# Design review: a minibinder against methionyl-tRNA formyltransferase

The binder covers a hydrophobic β-strand, a neighbouring helix and nearby loops of methionyl-tRNA formyltransferase from Gammaproteobacteria. The target sequence may represent a single domain.

Target: MSDSLRIIFAGTPDFAARHLAALLSTQHHIVGVLTPPDKPAGRGKKLTINPVKELALTNNIPVYQPTSLKPEENHEWIKALQPDVMIVVAYGMILPQSST

Starting binder, 92 residues: QSVKEEIIIRFKKGDIEKELTIEIELYKNEPQFIEILLYLGDKEYQVDISAVFKSDNEIEIFIFVPGNSLFELLINIPVEKGKRPRIDIIIN

All structures and outcomes here are computed predictions, with no experimental confirmation.

Binder strand 3 pairs with the target strand around Met86 and Val88, while strand 2 reaches the target helix carrying Phe15, Arg18 and His19. Each variant changes binder residues in the running best and is compared with it.

## 1. p.Phe11Glu/p.Thr21Val/p.Glu23Gln

Binder Phe11 has no stable target contact, Thr21 grazes target Leu23 and His28, and Glu23 rests on target Ala22. The variant severely underperforms in silico and cannot be placed reliably. A charge replacing Phe11 may destabilize strand 1.

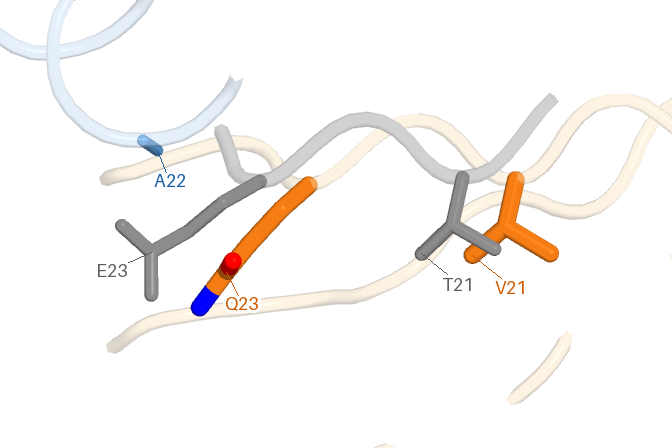
Close-up of p.Glu23Gln/p.Thr21Val with target Ala22, showing old side chains in gray, new ones in orange and target residues in blue. Throughout, dashed lines are the polar contacts of just the one model drawn; some don't hold up in repeat predictions, and the text doesn't count them.

## 2. p.Tyr27Ala/p.Glu35Asp/p.Ile36Val

Binder Tyr27 skims the target helix, Glu35 pairs with target Val88, and Ile36 brushes target Val85 and Met86. The combination is predicted to be highly damaging. No dependable binding mode emerges, perhaps because aspartate favors strands poorly.

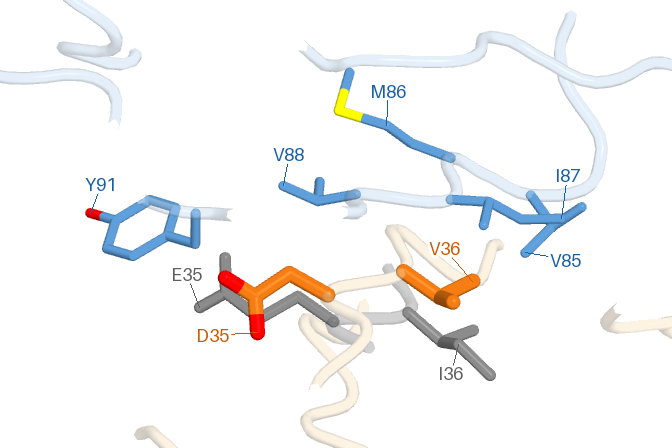
Changes p.Glu35Asp/p.Ile36Val overlaid on the earlier pose, with target Val85 to Val88.

## 3. p.Glu23Gln

Binder Glu23, on strand 2, lies against target Ala22. Its neutral counterpart outperforms in silico and is carried forward. Gln23 keeps that contact, adds packing against target His19 and hydrogen-bonds to it through the binder backbone. Removing the charge may let the strand settle better against the helix.

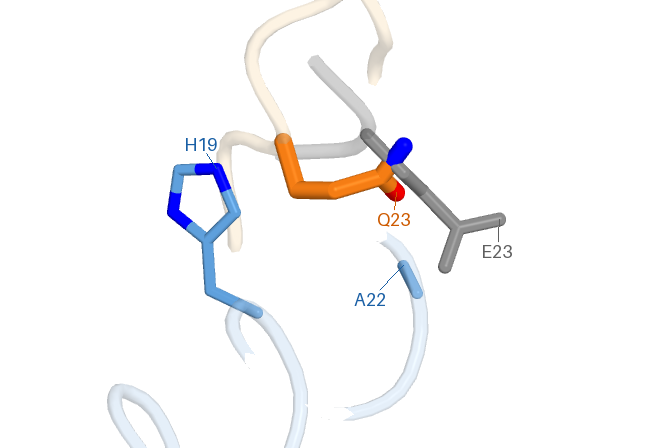
Change p.Glu23Gln with target His19 and Ala22.

## 4. p.Tyr39Trp

Binder Tyr39, on strand 3, covers target Pro83 to Met86. Tryptophan is predicted to be tolerated, with no clear gain, and is not kept. It reaches target Ile78 and preserves the backbone bond to target Asp84, suggesting that either ring fits.

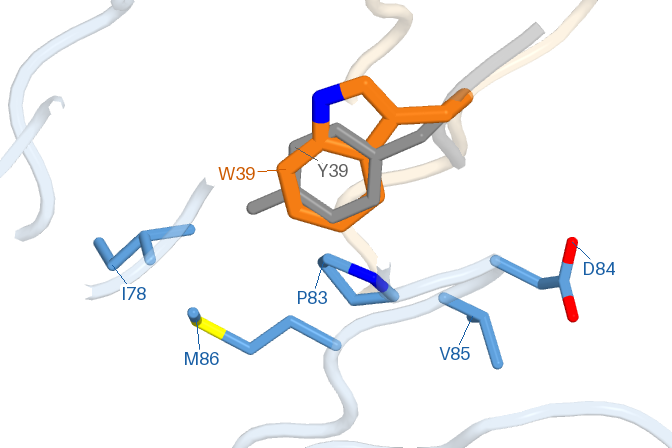
Change p.Tyr39Trp with target Ile78 and Pro83 to Met86.

## 5. p.Glu5Val/p.Leu37Ile/p.Tyr39Trp

Binder Glu5 has no lasting target contact, Leu37 pairs with target Met86, and Tyr39 covers target Pro83 to Met86. The set is predicted to boost binding and becomes the running best. These positions keep their contacts, while binder Ile24, Tyr27 and Glu30 gain packing on the target helix. The β-branched replacements may stiffen their strands, though neither is tested alone.

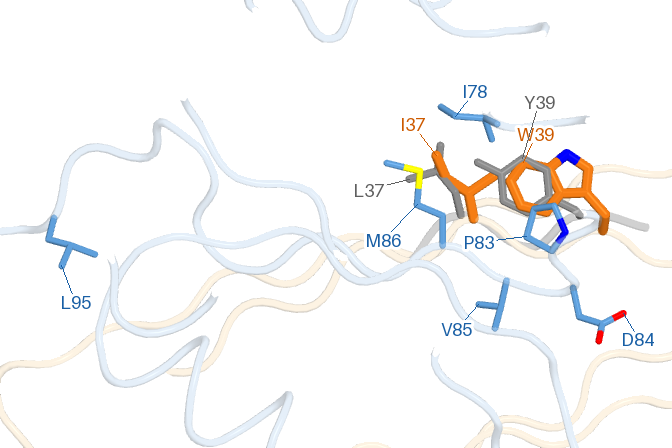
Changes p.Tyr39Trp/p.Leu37Ile with target Ile78, Pro83 to Met86 and Leu95.

## 6. p.Gln46Arg/p.Ala51Gly/p.Pro66Arg

Binder Gln46 and Ala51, on strand 4, and loop residue Pro66 have no consistent target partners. This variant underperforms in silico. The replacements find no partners either, and binder Tyr27 and Glu30 lose their helix packing. Adding glycine and removing proline may loosen the fold.

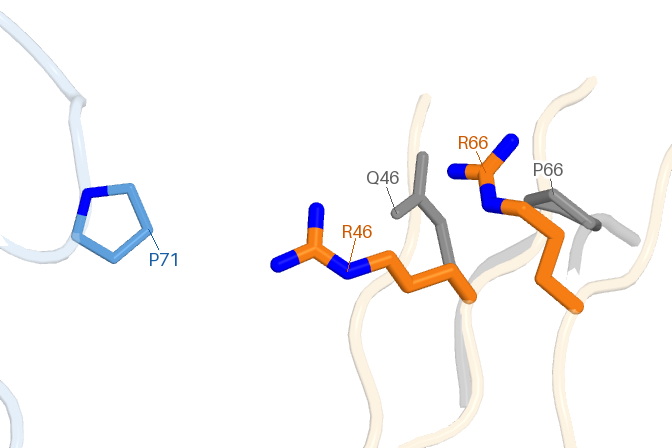
Changes p.Gln46Arg/p.Pro66Arg with target Pro71.

## 7. p.Gln32Leu/p.Phe33Asp/p.Ile37Met

Binder Gln32 touches target Phe15 and hydrogen-bonds to His19, while binder Phe33 and Ile37 pair with target Ala90 and Met86. The changes are predicted to diminish binding sharply. Strand pairing survives, but binder positions 23 and 32 lose their hydrogen bonds to target His19, possibly leaving its polar ring unsatisfied.

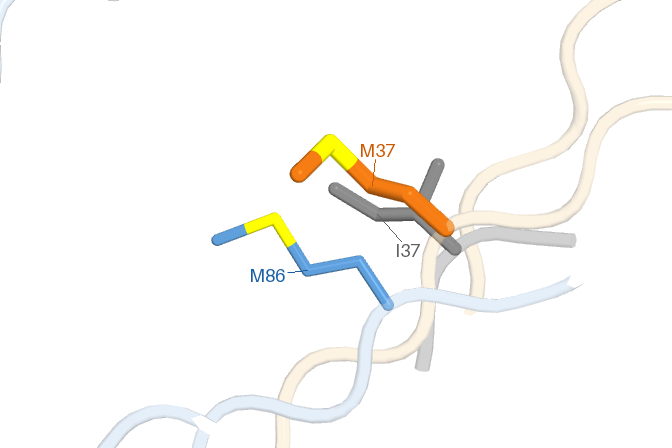
Change p.Ile37Met with target Met86.

## 8. p.Lys18Tyr/p.Leu20Ser/p.Ile24His/p.Glu30Met

Binder Lys18 and Glu30 form salt bridges with target Asp84 and Arg18. Binder Leu20 contacts target Leu5 and Ile87, and Ile24 meets target His19. The variant underperforms heavily in silico, with no reliable placement. Losing charge pairs and hydrophobic packing together is a plausible cause.

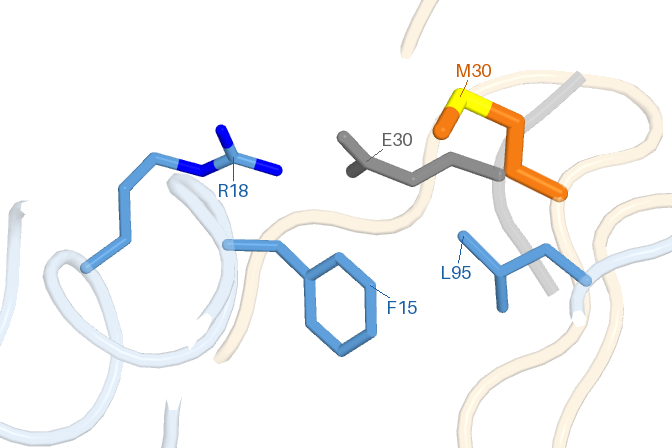
Change p.Glu30Met overlaid on the earlier pose, with target Phe15, Arg18 and Leu95.

## 9. p.Tyr27Pro/p.Glu30Met/p.Gln32Leu/p.Glu35Met

Binder Tyr27, Glu30 and Gln32 engage the target helix, and Glu35 pairs with target Val88. The set is predicted to be tolerated, ranking about level, and is not adopted. Pro27, Met30 and Leu32 meet target Tyr91, the first two also touch target Phe15, and Met35 reaches target Pro71. This packing may offset the lost polar bonds.

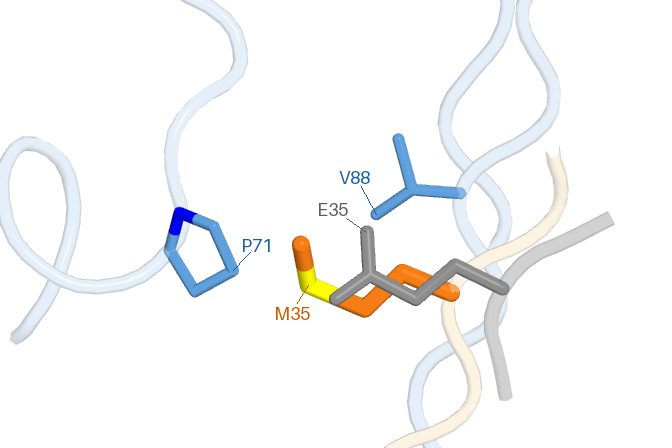
Change p.Glu35Met with target Pro71 and Val88.

## 10. p.Ile22Met

Binder Ile22, on strand 2, only grazes target His19 and Ile87. Methionine is predicted to diminish binding. It brushes target Leu23 and Ile87, while binder Glu30 loses target Phe15 and Arg18. Isoleucine's branching may help keep the strand and following loop aligned.

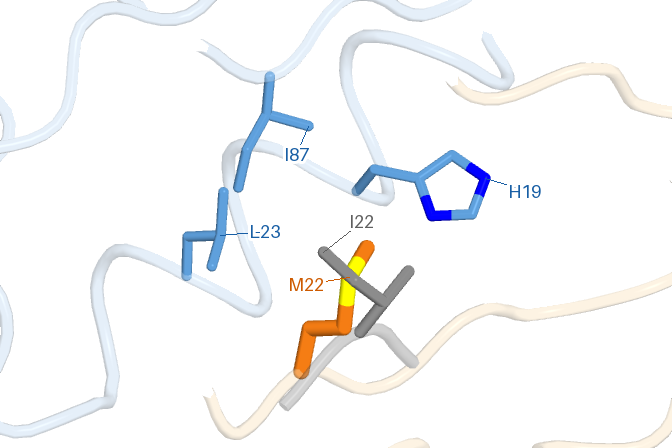
Change p.Ile22Met with target His19, Leu23 and Ile87.

## 11. p.Lys18Met/p.Ile34Val/p.Ile37Trp

Binder Lys18 bridges to target Asp84, Ile34 contacts target His19 and Val89, and Ile37 pairs with target Met86. The result underperforms in silico. Trp37 reaches target Pro71, but Val34 loses target His19 and Met18 cannot form the salt bridge, which may outweigh the gain.

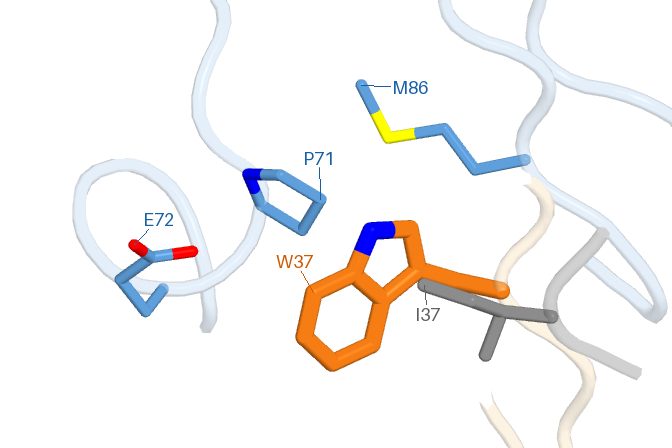
Change p.Ile37Trp with target Pro71, Glu72 and Met86.

## 12. p.Ile24Ala/p.Tyr27Asn/p.Pro31Met/p.Leu38Asp

Binder Ile24, Tyr27 and Leu38 rest on target His19, Arg18 and Val85 respectively, and Pro31 skims target Phe15. These changes are predicted to be severely damaging, leaving the binder's position uncertain. Aspartate beside hydrophobic target Val85 is one likely liability.

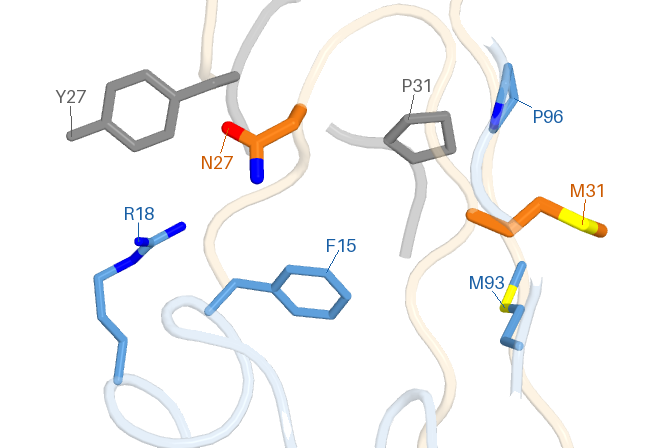
Changes p.Pro31Met/p.Tyr27Asn overlaid on the earlier pose, with target Phe15, Arg18, Met93 and Pro96.

## 13. p.Phe33Thr/p.Glu35Leu/p.Leu38Met/p.Gln46Arg

Binder Phe33 and Glu35 pair with target Ala90 and Val88, Leu38 touches target Val85, and Gln46 has no stable partner. The combination is predicted to be advantageous and is carried forward.

Leu35 adds packing against target Val88, Met38 keeps target Val85, and Arg46 hydrogen-bonds to the backbone of target Pro96 while touching Gln97. Thr33 gives up its backbone pairing, and binder Glu25 loses a salt bridge to target Arg18. Better hydrophobic matching and arginine's reach may compensate, but no single change can be credited.

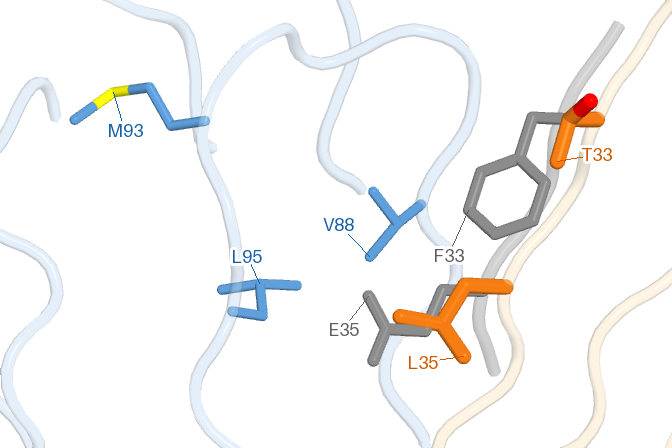
Changes p.Glu35Leu/p.Phe33Thr with target Val88, Met93 and Leu95.

## 14. p.Leu20Tyr

Binder Leu20, on strand 2, nestles against target Leu5 and Ile87. Tyrosine is predicted to diminish binding greatly. It loses target Ile87, and neighbouring binder Lys18 and Glu19 lose packing too. The larger, hydroxyl-bearing ring probably fits this aliphatic patch poorly.

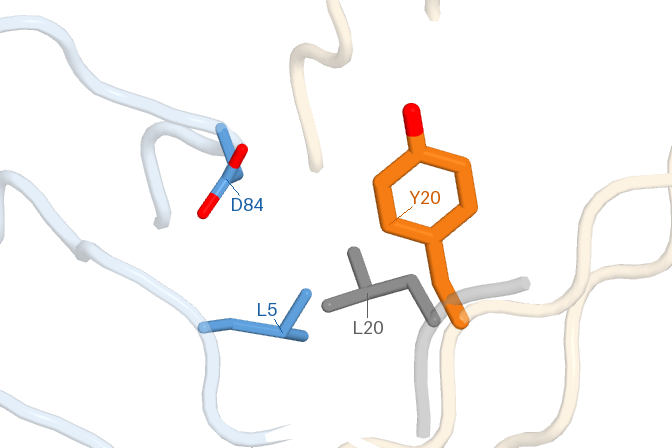
Change p.Leu20Tyr with target Leu5 and Asp84, the old binder overlaid on the new pose.

## 15. p.Gln23Ile/p.Glu30Leu/p.Ile34Val/p.Leu35Phe

Binder Gln23 and Ile34 contact target His19, Glu30 engages target Phe15 and Arg18, and Leu35 sits on target Val88. In silico, the variant underperforms. Ile23 and Phe35 preserve their contacts, but Val34 loses target His19 and Leu30 disengages, probably weakening the hold on the helix.

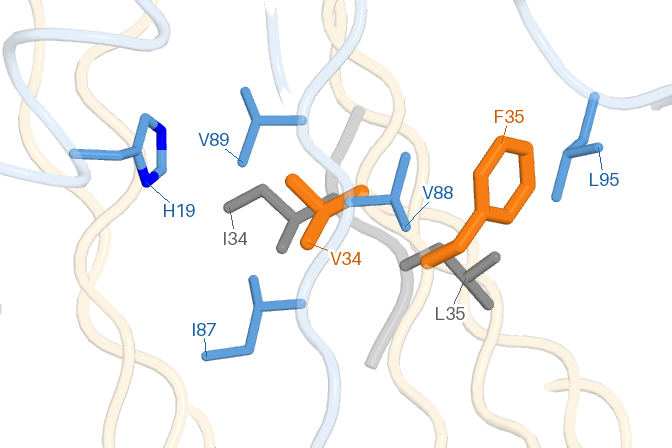
Changes p.Leu35Phe/p.Ile34Val with target His19, Ile87 to Val89 and Leu95.

## 16. p.Glu30Ser/p.Ile34Val/p.Leu35Met/p.Ser69Gly

Binder Glu30 and Ile34 touch the target helix, Leu35 meets target Val88, and loop residue Ser69 has no regular partner. The set is predicted to be damaging. Met35 keeps its contacts, while Ser30 and Val34 lose the helix. Short, neutral serine cannot replace the salt bridge, a likely contributor.

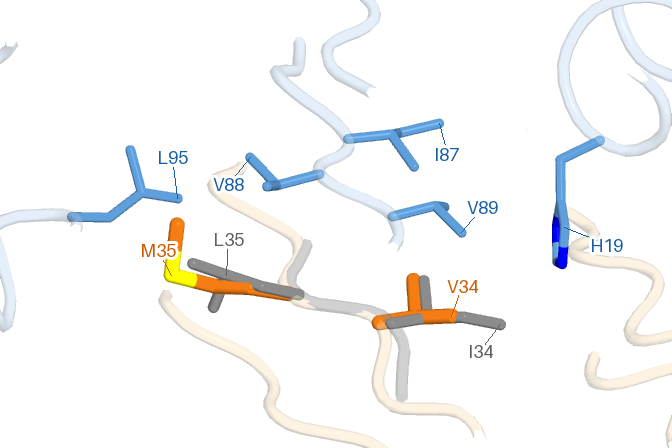
Changes p.Leu35Met/p.Ile34Val with target His19, Ile87 to Val89 and Leu95.

## 17. p.Ile34Val

Binder Ile34, on strand 3, touches target His19 and Val89. Valine is predicted to be tolerated, with essentially no change, and is not kept. It retains only target Val89, suggesting that the setbacks in variants 11, 15 and 16 depend on their other changes.

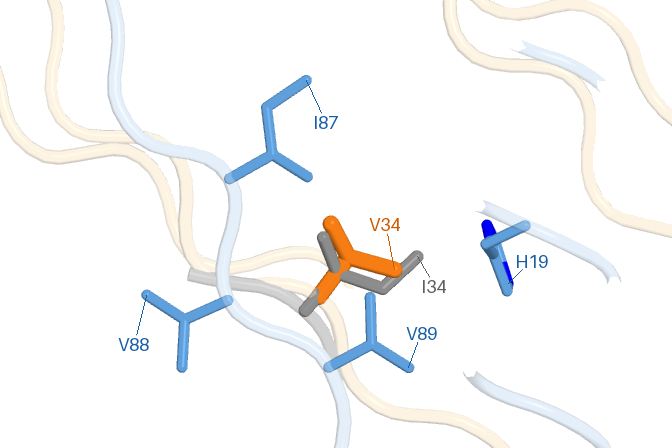
Change p.Ile34Val with target His19 and Ile87 to Val89.

## 18. p.Leu35Val/p.Trp39Tyr/p.Arg46Tyr

Binder Leu35 contacts target Val88, Trp39 covers target Pro83 to Met86, and Arg46 reaches target Pro96 and Gln97. The variant underperforms in silico by a wide margin. Tyr39 keeps its contacts, but packing shifts to target Leu95 for Val35 and to target Pro96 and Ser98 for Tyr46. Binder Glu30 loses the helix, which may explain part of the drop.

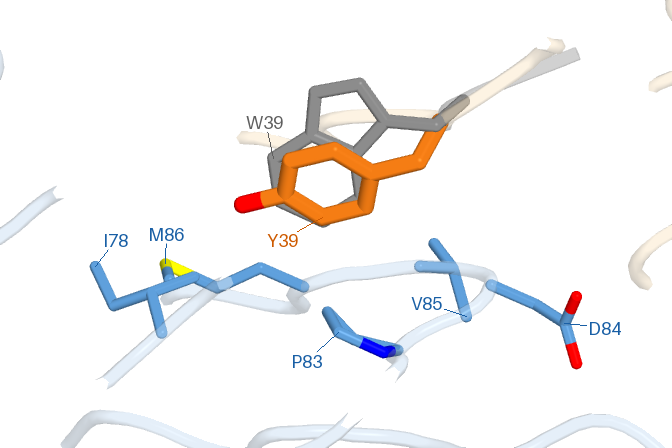
Change p.Trp39Tyr with target Ile78 and Pro83 to Met86.

## The resulting design

Variant 13 is the overall best and far outperforms the start in silico, with a confidently predicted interface. It carries p.Glu5Val/p.Glu23Gln/p.Phe33Thr/p.Glu35Leu/p.Leu37Ile/p.Leu38Met/p.Tyr39Trp/p.Gln46Arg.

Final binder: QSVKVEIIIRFKKGDIEKELTIQIELYKNEPQTILIIMWLGDKEYRVDISAVFKSDNEIEIFIFVPGNSLFELLINIPVEKGKRPRIDIIIN

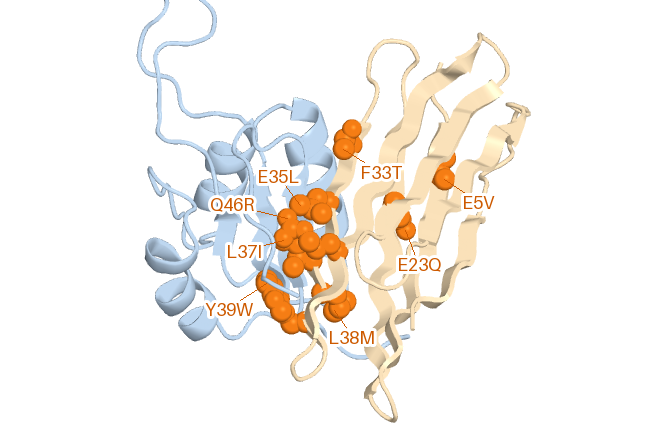
The final complex, with the target pale blue, the binder pale orange and side chains differing from the start as orange spheres.

## What this target wants

The predictions favor a binder strand whose positions 35, 37 and 39 pair with the backbone of target Val88, Met86 and Asp84. Its preferred side chains are hydrophobic: isoleucine or valine at 34, leucine at 35, isoleucine at 37, methionine or leucine at 38, and an aromatic at 39. On binder strand 2, single changes support Leu20, Ile22 and neutral Gln23.

Around this core, the models favor binder Lys18 opposite target Asp84, Glu30 against target Phe15 and Arg18, Gln32 bonded to target His19, and Arg46 reaching target Pro96, although that evidence comes from combined changes. They disfavor tyrosine at binder position 20 and methionine at 22 and, less certainly, aspartate in strand 3 or changes that pull position 30 off the target helix.